Researcher: The target is the bacterial putative septation protein SpoVG: MDVTEVRVFPVEEDRLKAYATLTFDHCFLVRDIKVIHGNKGLFVAMPSKKRKDGSYQDIAHPLNSETRRMIEQRVLDEYNRVLEEGPDVAGMAS

The starting antibody Fv is: VH: QVQLVQSGAEVKKPGASVKVSCKASGYTFDDYTIHWVRQAPGQGLEWMGYIMPLFDYVKYNEKFKGKATMTSDTSASTAYMELSSLRSDDTAVYYCARESELTRPLPEYWGQGTTVTVSS VL: DIVMTQSPSTLSASVGDRVTITCKASQSIKKRLAWYQQKPGKAPKLLISDASKLQSGVPSRFSGSGSGTEFTLTISSLQPDDFATYFCQQYFSLSITFGQGTKLEIK

In silico complex, binder last:
């Protein structure tokens, strides 16, 4: 199962830095992924729902640390690319 | 193919509110950011903010916080902008515009504009 | 906010003339600059992105150049259809901004 597309949507907030989506094998989309500035730097939060007691439960998440690191690396790499270089997604000539 | 059709002209009195609609077609509505831009008579273009329907996220130009409220309805493929406590200096043409590419904050596809006139 | 300043505010020229419109940014925006054409009663039309990339269907007499803080739009041989107001716009920031506009009047 391969990540075939990462899309990052920057926002200008103090803690929430971006939304993201992941596409797996060109055919399965996970949305509402977030890039958050935490106390120890940027991290990637999985999609979640708020429970009745006010806590949050992930509704999609990696099952192992290798996959979590891969997803985080892919999302943060794309985030940094979008911020620094600007989007030349699919053929911006410069 | 991409088309944005806005609601019709409005004439309002000071203190009233108005809600402008922007119906999108020819693409997947949630996939693209919608910008709102105003143009007062004889003046330039002024960015008001954008909405990201996929995330139900809005960024306002600080000048318009408290004045404008941007929302969307994915089932209707429609973006909305409501202006409250209207004043005569809110008289302008209001445009919605979709971004050129998914990752480029560059308005390319524009609605026809909605004229809002505020007069006593 | 990134301030975009256009000059001149109004430009009068004849058919066939070469005209140049300038846009200055208050800070470097690299090449994240667009040019729009707007005719009376119409929505703006995107002409150029990334400072110099012509959009599909835009006549080759239009060209853009610049990087950093200074940018130009050039029309090499003015046609009657080019009577319009022109705006530059930066998209280096997610809070985009427009120049105040340049009205091109044809004599």
């Amino acid at each position: 199962m391969d990540v075939t597309e990462v899309r990052v949507f920057p926002v200008e907030e103090d803690r929430l830095k971006a939304y993201a989506t992941l596409t797996f094998d060109h055919c399965f989309l996970v949305r509402d992924i977030k890039v958050i500035h935490g106390n120890k730097g940027l991290f990637v939060a999985m999609p979640s729902k708020k429970r009745k007691d006010g806590s949050y439960q992930d509704i999609a998440h990696p099952l192992n640390s290798e996959t979590r690191r891969m997803i985080e690396q892919r999302v943060l790499d794309e985030y940094n690319r979008v911020l620094e270089e600007g989007p030349d997604v699919a053929g911006m000539a410069s | 193919q991409v088309q944005l059709v806005q609601s019709g002209a409005e004439v309002k009195k000071p203190g009233a509110s108005v809600k402008v609609s922007c119906k999108a077609s020819g693409y997947t509505f949630d996939d693209y950011t919608i910008h709102w831009v105003r143009q007062a008579p004889g003046q330039g273009l002024e960015w008001m903010g954008y909405i990201m329907p996929l995330f139900d996220y809005v960024k306002y130009n600080e000048k318009f916080k408290g004045k404008a409220t941007m929302t969307s309805d994915t089932s209707a493929s429609t973006a909305y902008m409501e202006l409250s406590s209207l004043r005569s200096d809110d008289t302008a043409v209001y445009y919605c515009a979709r971004e050129s590419e998914l990752t480029r904050p560059l308005p390319e596809y524009w609605g026809q504009g909605t004229t809002v006139t505020v007069s006593s | 906010d990134i301030v975009m300043t256009q000059s001149p505010s109004t430009l009068s020229a004849s058919v066939g003339d070469r005209v140049t419109i300038t846009c200055k940014a208050s800070q470097s925006i690299k090449k994240r600059l667009a040019w729009y054409q707007q005719k009376p009663g119409k929505a703006p039309k995107l002409l150029i992105s990334d400072a110099s990339k012509l959009q599909s269907g835009v006549p080759s007499r239009f060209s853009g150049s610049g990087s950093g803080t200074e940018f130009t739009l050039t029309i090499s041989s003015l046609q009657p259809d080019d009577f319009a107001t022109y705006f530059c716009q930066q998209y280096f920031s997610l809070s985009i901004t427009f120049g105040q506009g340049t009205k091109l009047e044809i004599k």

Where does it sit?

Modeller: It covers the target's strand residues Arg7, Phe9, Pro10, Tyr19 and Thr21, loop residues Val11 to Glu13, Arg31 and Asp32, and the stretch from helical Glu85 onward. Antibody residues are marked HC or LC, for heavy or light chain, and numbered sequentially along each; unmarked residues are the target's. Every structure and binding effect here is computed, not measured.

Researcher: With the start as our reference, what does LC Leu94→Gly do?

Modeller: Predicted affinity decreases sharply. Leucine lies against Pro10, Val11 and Glu12, with a backbone hydrogen bond to Glu12. The glycine design cannot be placed reliably, perhaps because it loses that packing and loosens the loop.

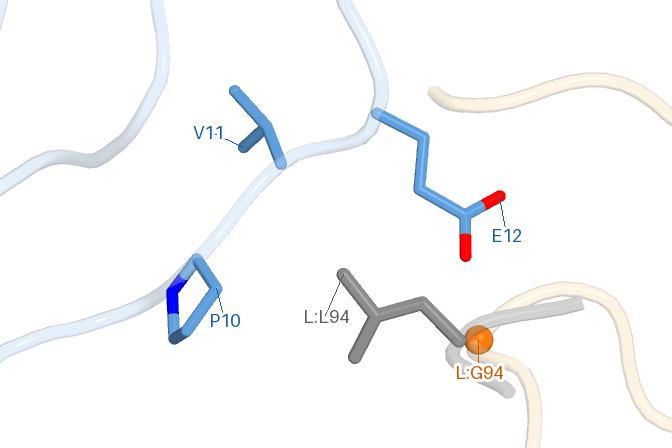
LC Leu94→Gly beside Pro10, Val11 and Glu12, with the old side chain gray, the new orange and target residues blue. Here and below, any dashes link polar atoms that lie close in one sampled model; only those that persist from model to model count as bonds in the text.

Researcher: And HC Leu102→Trp with HC Thr103→Asn?

Modeller: Predicted affinity is about unchanged. Tryptophan keeps leucine's Arg7 contact and adds Phe9. Where threonine grazes Val8 and Pro87, asparagine meets Phe9 and hydrogen-bonds to the Val8 and Asp88 backbones. The extra contacts bring no evident benefit, so the reference stays.

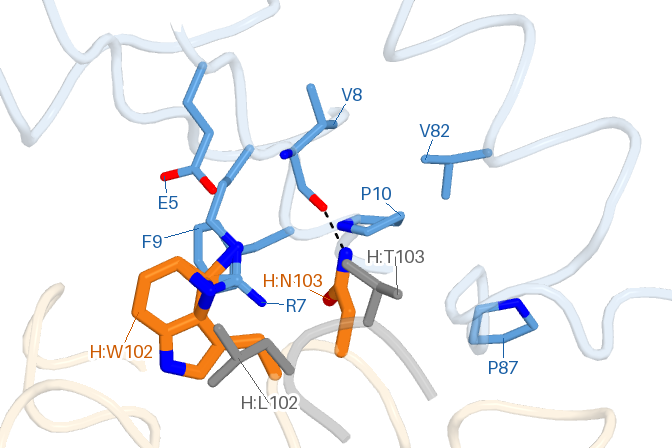
HC Leu102→Trp and HC Thr103→Asn near Arg7, Val8 and Phe9.

Researcher: What about HC Thr103→Arg?

Modeller: Predicted affinity increases, and this becomes the reference. Replacing threonine's faint contacts, arginine rests against Val8 and Phe9, shares a backbone hydrogen bond with Asp88, and forms salt bridges with Glu78 and Asp88. These apparently outweigh repulsion from nearby Arg7 and Arg81.

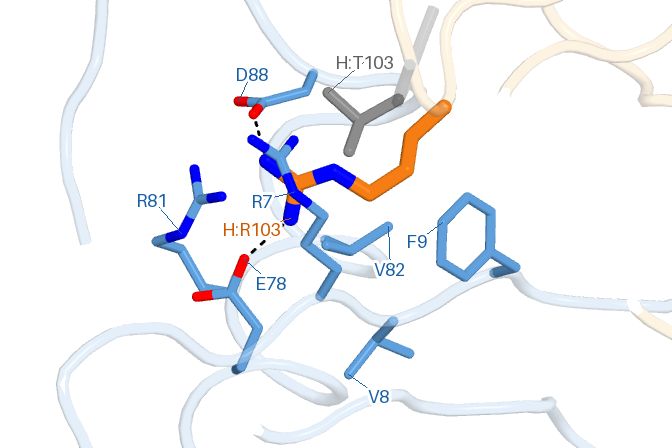
HC Thr103→Arg among Arg7, Glu78, Arg81 and Asp88.

Researcher: How does HC Phe55→Tyr fare?

Modeller: There is a large decrease in predicted affinity. Phenylalanine nestles against Phe9, Tyr19 and Thr21, whereas the tyrosine design has no dependable placement. An added hydroxyl may suit this largely nonpolar patch poorly.

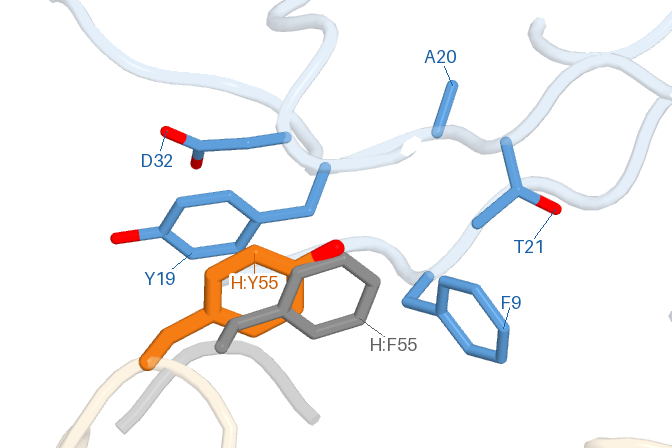
HC Phe55→Tyr beside Phe9, Tyr19 and Thr21.

Researcher: And HC Phe55→Leu with LC Arg32→Lys?

Modeller: Predicted affinity decreases greatly, and the complex's arrangement is uncertain. The mutations replace both the ring on that patch and an arginine hydrogen-bonded to the Glu85 backbone, so their effects cannot be separated.

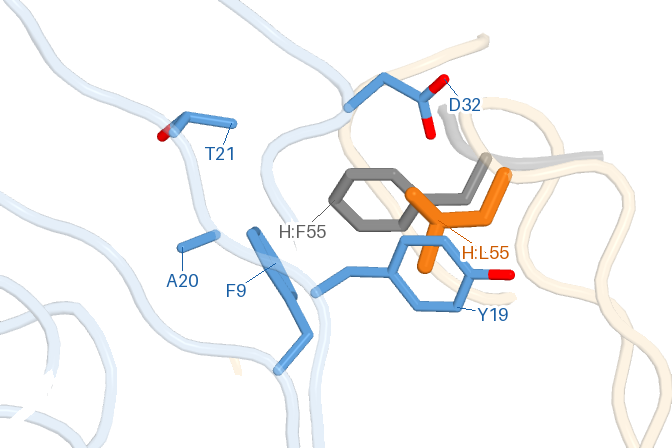
HC Phe55→Leu beside Phe9, Tyr19 and Thr21.

Researcher: What does LC Ser95→Thr do?

Modeller: Predicted affinity holds roughly steady, and serine stays. Its hydrogen bond to Glu12 fades to a glancing contact, and LC Arg32 loses its bond to Glu85, suggesting neither bond is decisive here.

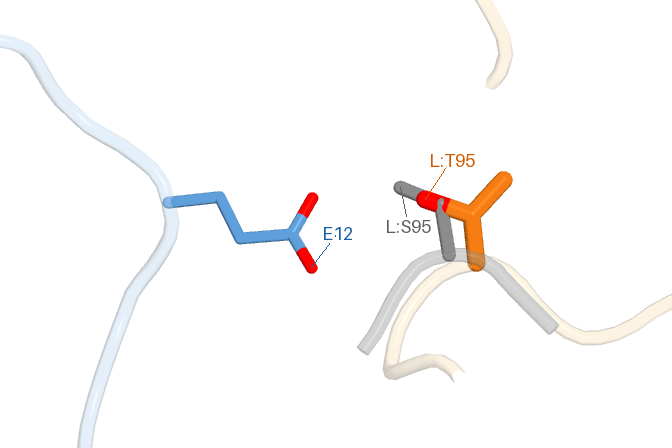
LC Ser95→Thr next to Glu12.

Researcher: What about HC Pro105→Met with LC Ser93→Thr?

Modeller: The pair increases predicted affinity and joins the reference. Methionine lies against Asp88 where proline meets Pro87, while threonine gives up serine's hydrogen bond to Glu12. HC Lys59 gains a salt bridge to Glu12, and HC Arg104 bonds to the Pro10 and Asp88 backbones. HC Arg103 leaves Val8, Phe9 and the like-charged Arg7. Removing proline may let the loop resettle, but neither mutation can be credited alone.

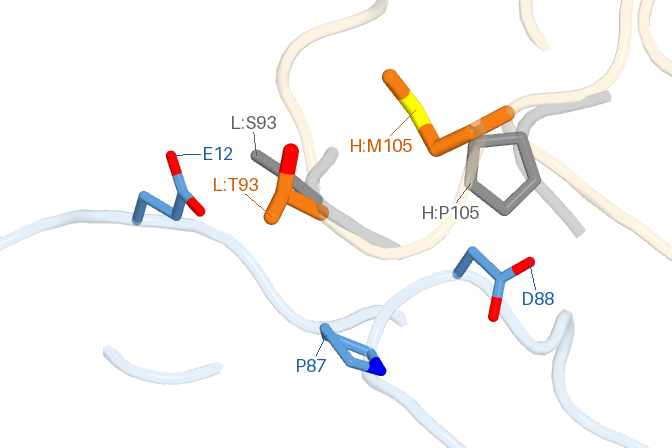
HC Pro105→Met and LC Ser93→Thr with Glu12, Pro87 and Asp88.

Researcher: How does HC Phe55→Tyr fare on this reference?

Modeller: Predicted affinity again decreases steeply. Tyrosine keeps Tyr19 and Asp32 but loses Phe9 and Thr21. HC Tyr57 also leaves Tyr19, and the Arg31 salt bridge passes from HC Asp30 to HC Asp31. The hydroxyl probably displaces the ring.

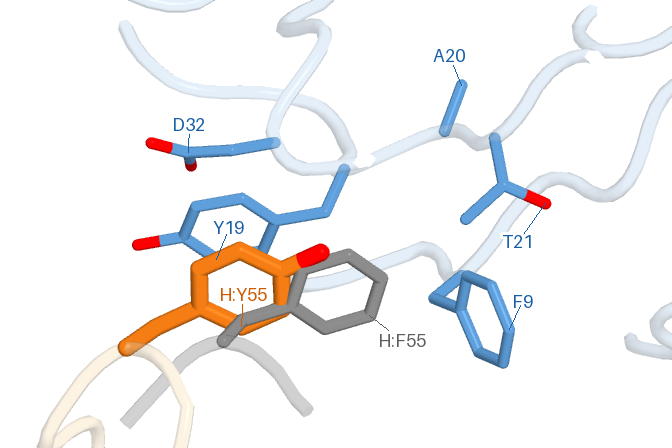
HC Phe55→Tyr with Phe9, Tyr19, Thr21 and Asp32.

Researcher: And HC Met52→Ile?

Modeller: This decreases predicted affinity. Methionine touches Tyr19, while isoleucine meets Phe9 instead. HC Phe55 loses Thr21 and HC Lys59 loses its salt bridge, so the branched side chain may disturb its neighbours.

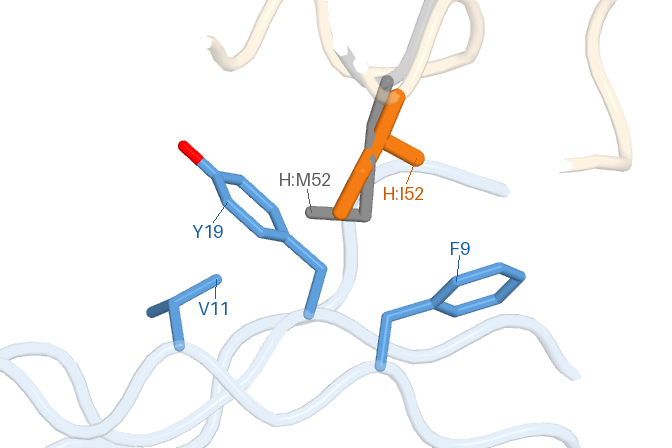
HC Met52→Ile near Phe9, Val11 and Tyr19.

Researcher: What comes of HC Glu101→Lys with HC Met105→Asn?

Modeller: Predicted affinity decreases markedly. Neither residue at HC 101 keeps a lasting target contact. Asparagine loses methionine's packing against Asp88, and HC Arg104 loses its backbone bond there. New contacts with Glu84, Gly86 and Pro87 seem not to compensate, though the charge reversal could also contribute.

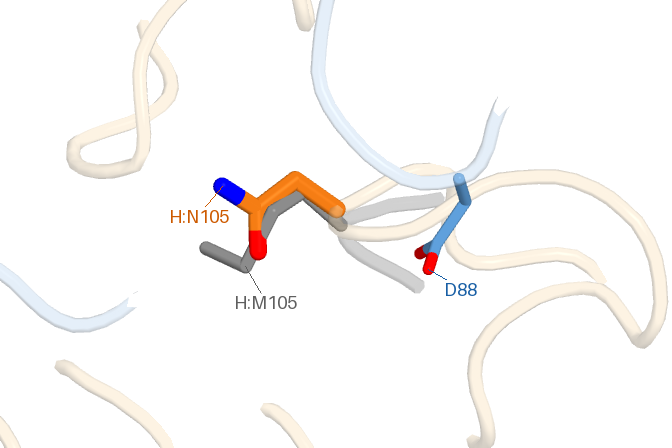
HC Met105→Asn beside Asp88.

Researcher: And HC Arg103→Gln?

Modeller: A large decrease in predicted affinity follows. Arginine presses against Asp88, whereas glutamine only brushes Asp88 and Val89. HC Arg104 and HC Met105 lose Asp88 contacts too. A long, positive side chain plausibly steadies the loop against this acidic region.

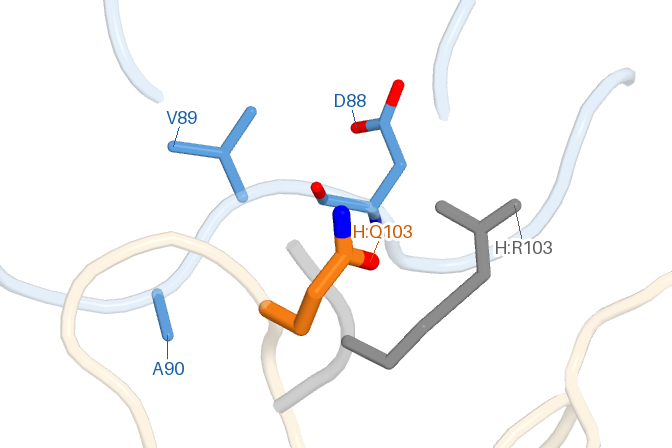
HC Arg103→Gln near Asp88, Val89 and Ala90.

Researcher: What does HC Leu54→Met do?

Modeller: Predicted affinity increases, making this the reference. Both residues lie against Arg31, so the contacts do not explain the gain. Flexible methionine might fit better along arginine's hydrocarbon stem.

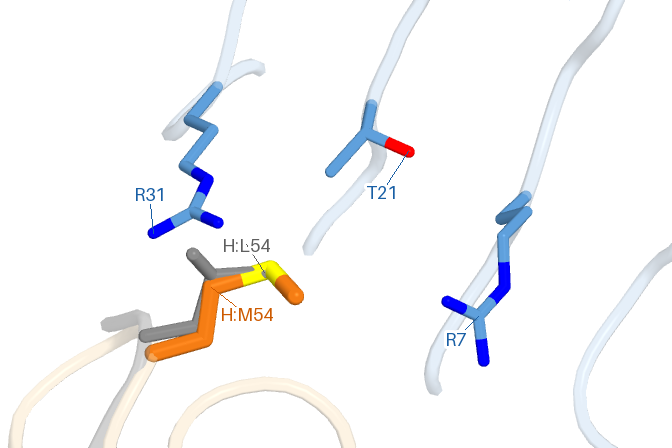
HC Leu54→Met with Arg7, Thr21 and Arg31.

Researcher: How about HC Phe55→Asn with LC Leu94→Val?

Modeller: Predicted affinity decreases sharply, and no trustworthy pose emerges. A small polar residue replaces the ring on Phe9 and Tyr19, while valine shortens a side chain now spanning Pro10 to Glu12, Pro87 and Asp88. Either could be responsible.

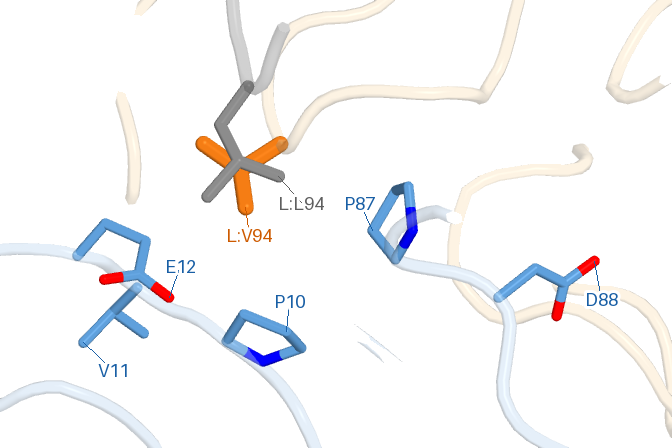
LC Leu94→Val among Pro10, Val11, Glu12, Pro87 and Asp88.

Researcher: And HC Arg103→Val with LC Tyr91→Ser?

Modeller: Together they decrease predicted affinity. Arginine's packing, now against Val89, dwindles to a light touch. HC Arg104 loses its bonds to Pro10 and Asp88, and HC Met105 leaves Asp88. Tyrosine only skims Asp88, and serine Pro87. The losses resemble the glutamine design's, although neither mutation is isolated.

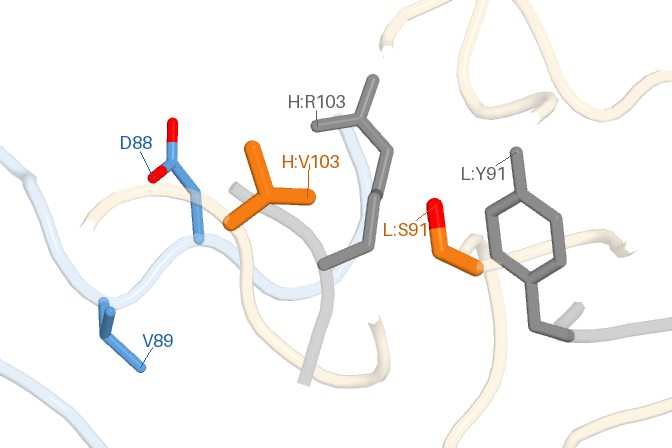
HC Arg103→Val and LC Tyr91→Ser near Asp88 and Val89.

Researcher: What about HC Met54→Leu with LC Arg32→Lys?

Modeller: Predicted affinity decreases. Leucine still meets Arg31, and lysine keeps the Glu85 backbone bond but lacks arginine's salt bridge to Asp88. That may matter, but undoing the earlier methionine gain could suffice.

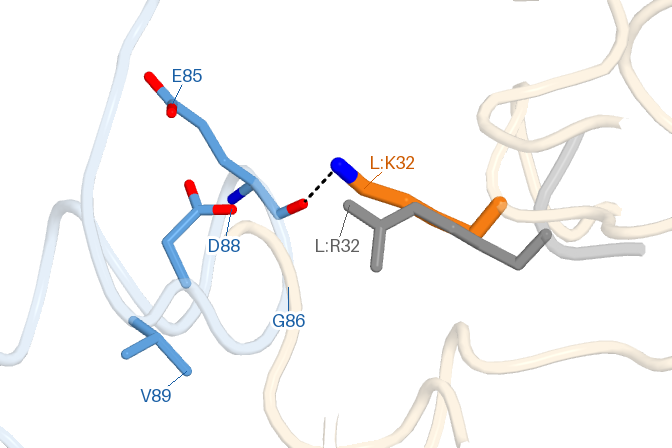
LC Arg32→Lys beside Glu85 and Asp88.

Researcher: How does HC Asp30→Gln fare?

Modeller: Predicted affinity stays about level, and the reference is kept. A salt bridge to Arg31 gives way to a hydrogen bond and packing with the same residue, apparently an even trade.

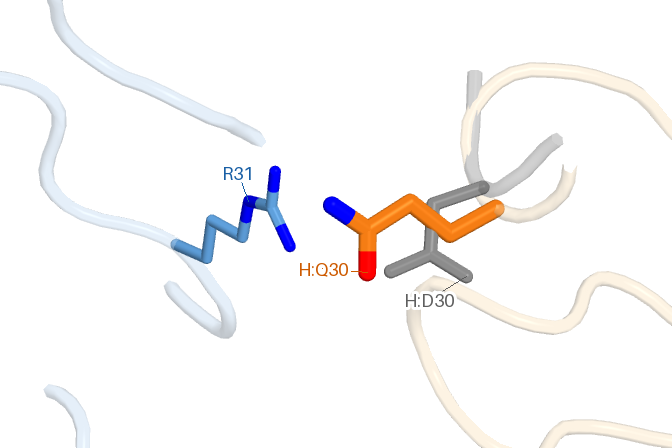
HC Asp30→Gln next to Arg31.

Researcher: And HC Phe55→Val?

Modeller: It greatly decreases predicted affinity. Valine reaches Phe9 and Tyr19 but loses Thr21 and Asp32. Although HC Asp31 gains bonds to Arg7 and HC Met54 meets Phe9, valine seems too small to fill the patch.

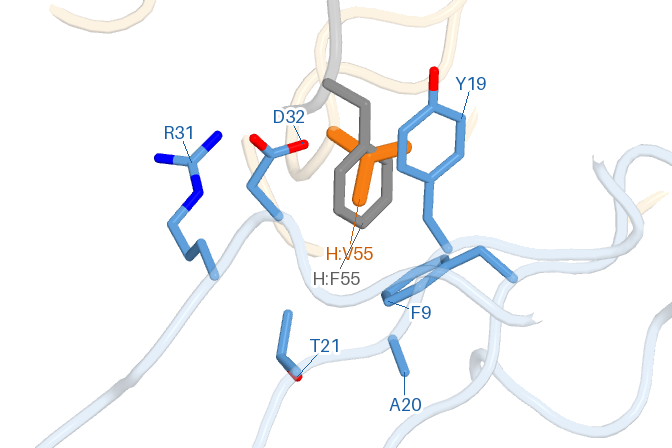
HC Phe55→Val with Phe9, Tyr19, Thr21 and Asp32.

Researcher: What comes of LC Arg32→Thr with LC Leu94→Arg?

Modeller: Predicted affinity decreases steeply. Threonine loses the bonds to Glu85 and Asp88. The new arginine forms a salt bridge with Asp88 but retains only Pro10 from leucine's packing. HC Phe55 also loses Thr21, and HC Met105 loses Asp88. Both mutations may contribute.

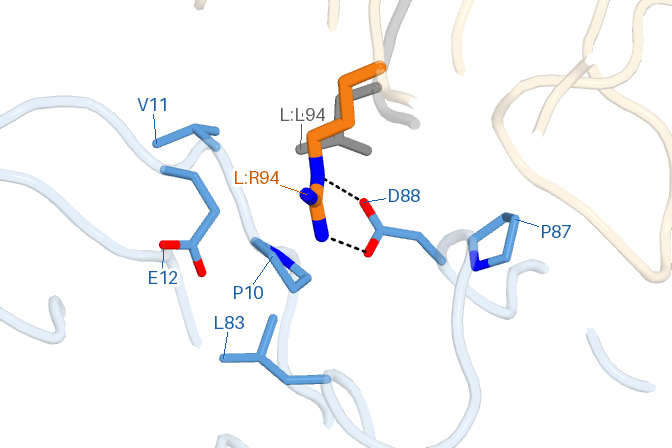
LC Leu94→Arg among Pro10, Val11, Glu12 and Asp88.

Researcher: Which design is best overall?

Modeller: The one carrying HC Leu54→Met, HC Thr103→Arg, HC Pro105→Met and LC Ser93→Thr. Its predicted affinity is far above the start's, with moderate confidence in the modelled interface. Its sequence is: VH: QVQLVQSGAEVKKPGASVKVSCKASGYTFDDYTIHWVRQAPGQGLEWMGYIMPMFDYVKYNEKFKGKATMTSDTSASTAYMELSSLRSDDTAVYYCARESELRRMLPEYWGQGTTVTVSS VL: DIVMTQSPSTLSASVGDRVTITCKASQSIKKRLAWYQQKPGKAPKLLISDASKLQSGVPSRFSGSGSGTEFTLTISSLQPDDFATYFCQQYFTLSITFGQGTKLEIK

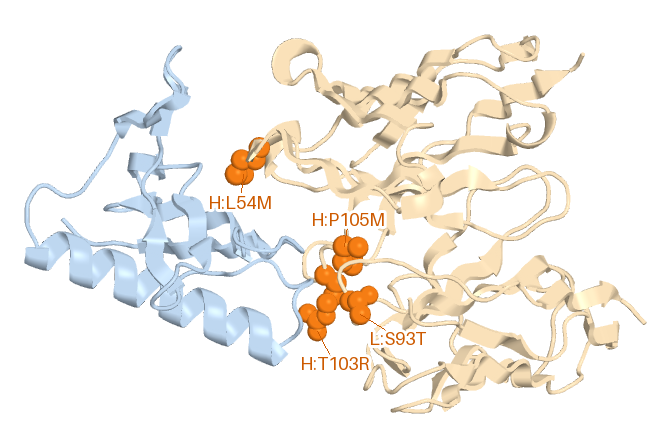
The whole final complex, with the target pale blue, the binder pale orange and side chains that differ from the start as orange spheres.

Researcher: What does this target want from a binder?

Modeller: The predictions favor two hydrophobic anchors: HC Phe55 on Phe9, Tyr19, Thr21 and Asp32, and LC Leu94 reaching from Pro10 through Glu12 across to Pro87 and Asp88. They prefer methionine at HC 54 against Arg31, and long, positive arginine at HC 103 near Asp88 and Val89. HC Arg104, HC Met105 and LC Arg32 gather around Asp88, and HC Lys59 pairs with Glu12, though their individual worth is unresolved.

They disfavor adding a hydroxyl to HC Phe55 or shrinking it, stripping the side chain from LC Leu94, and placing isoleucine at HC 52 or glutamine at HC 103. Modest polar swaps at HC 30 and LC 95 appear tolerated, and extra contacts alone do not guarantee higher predicted affinity.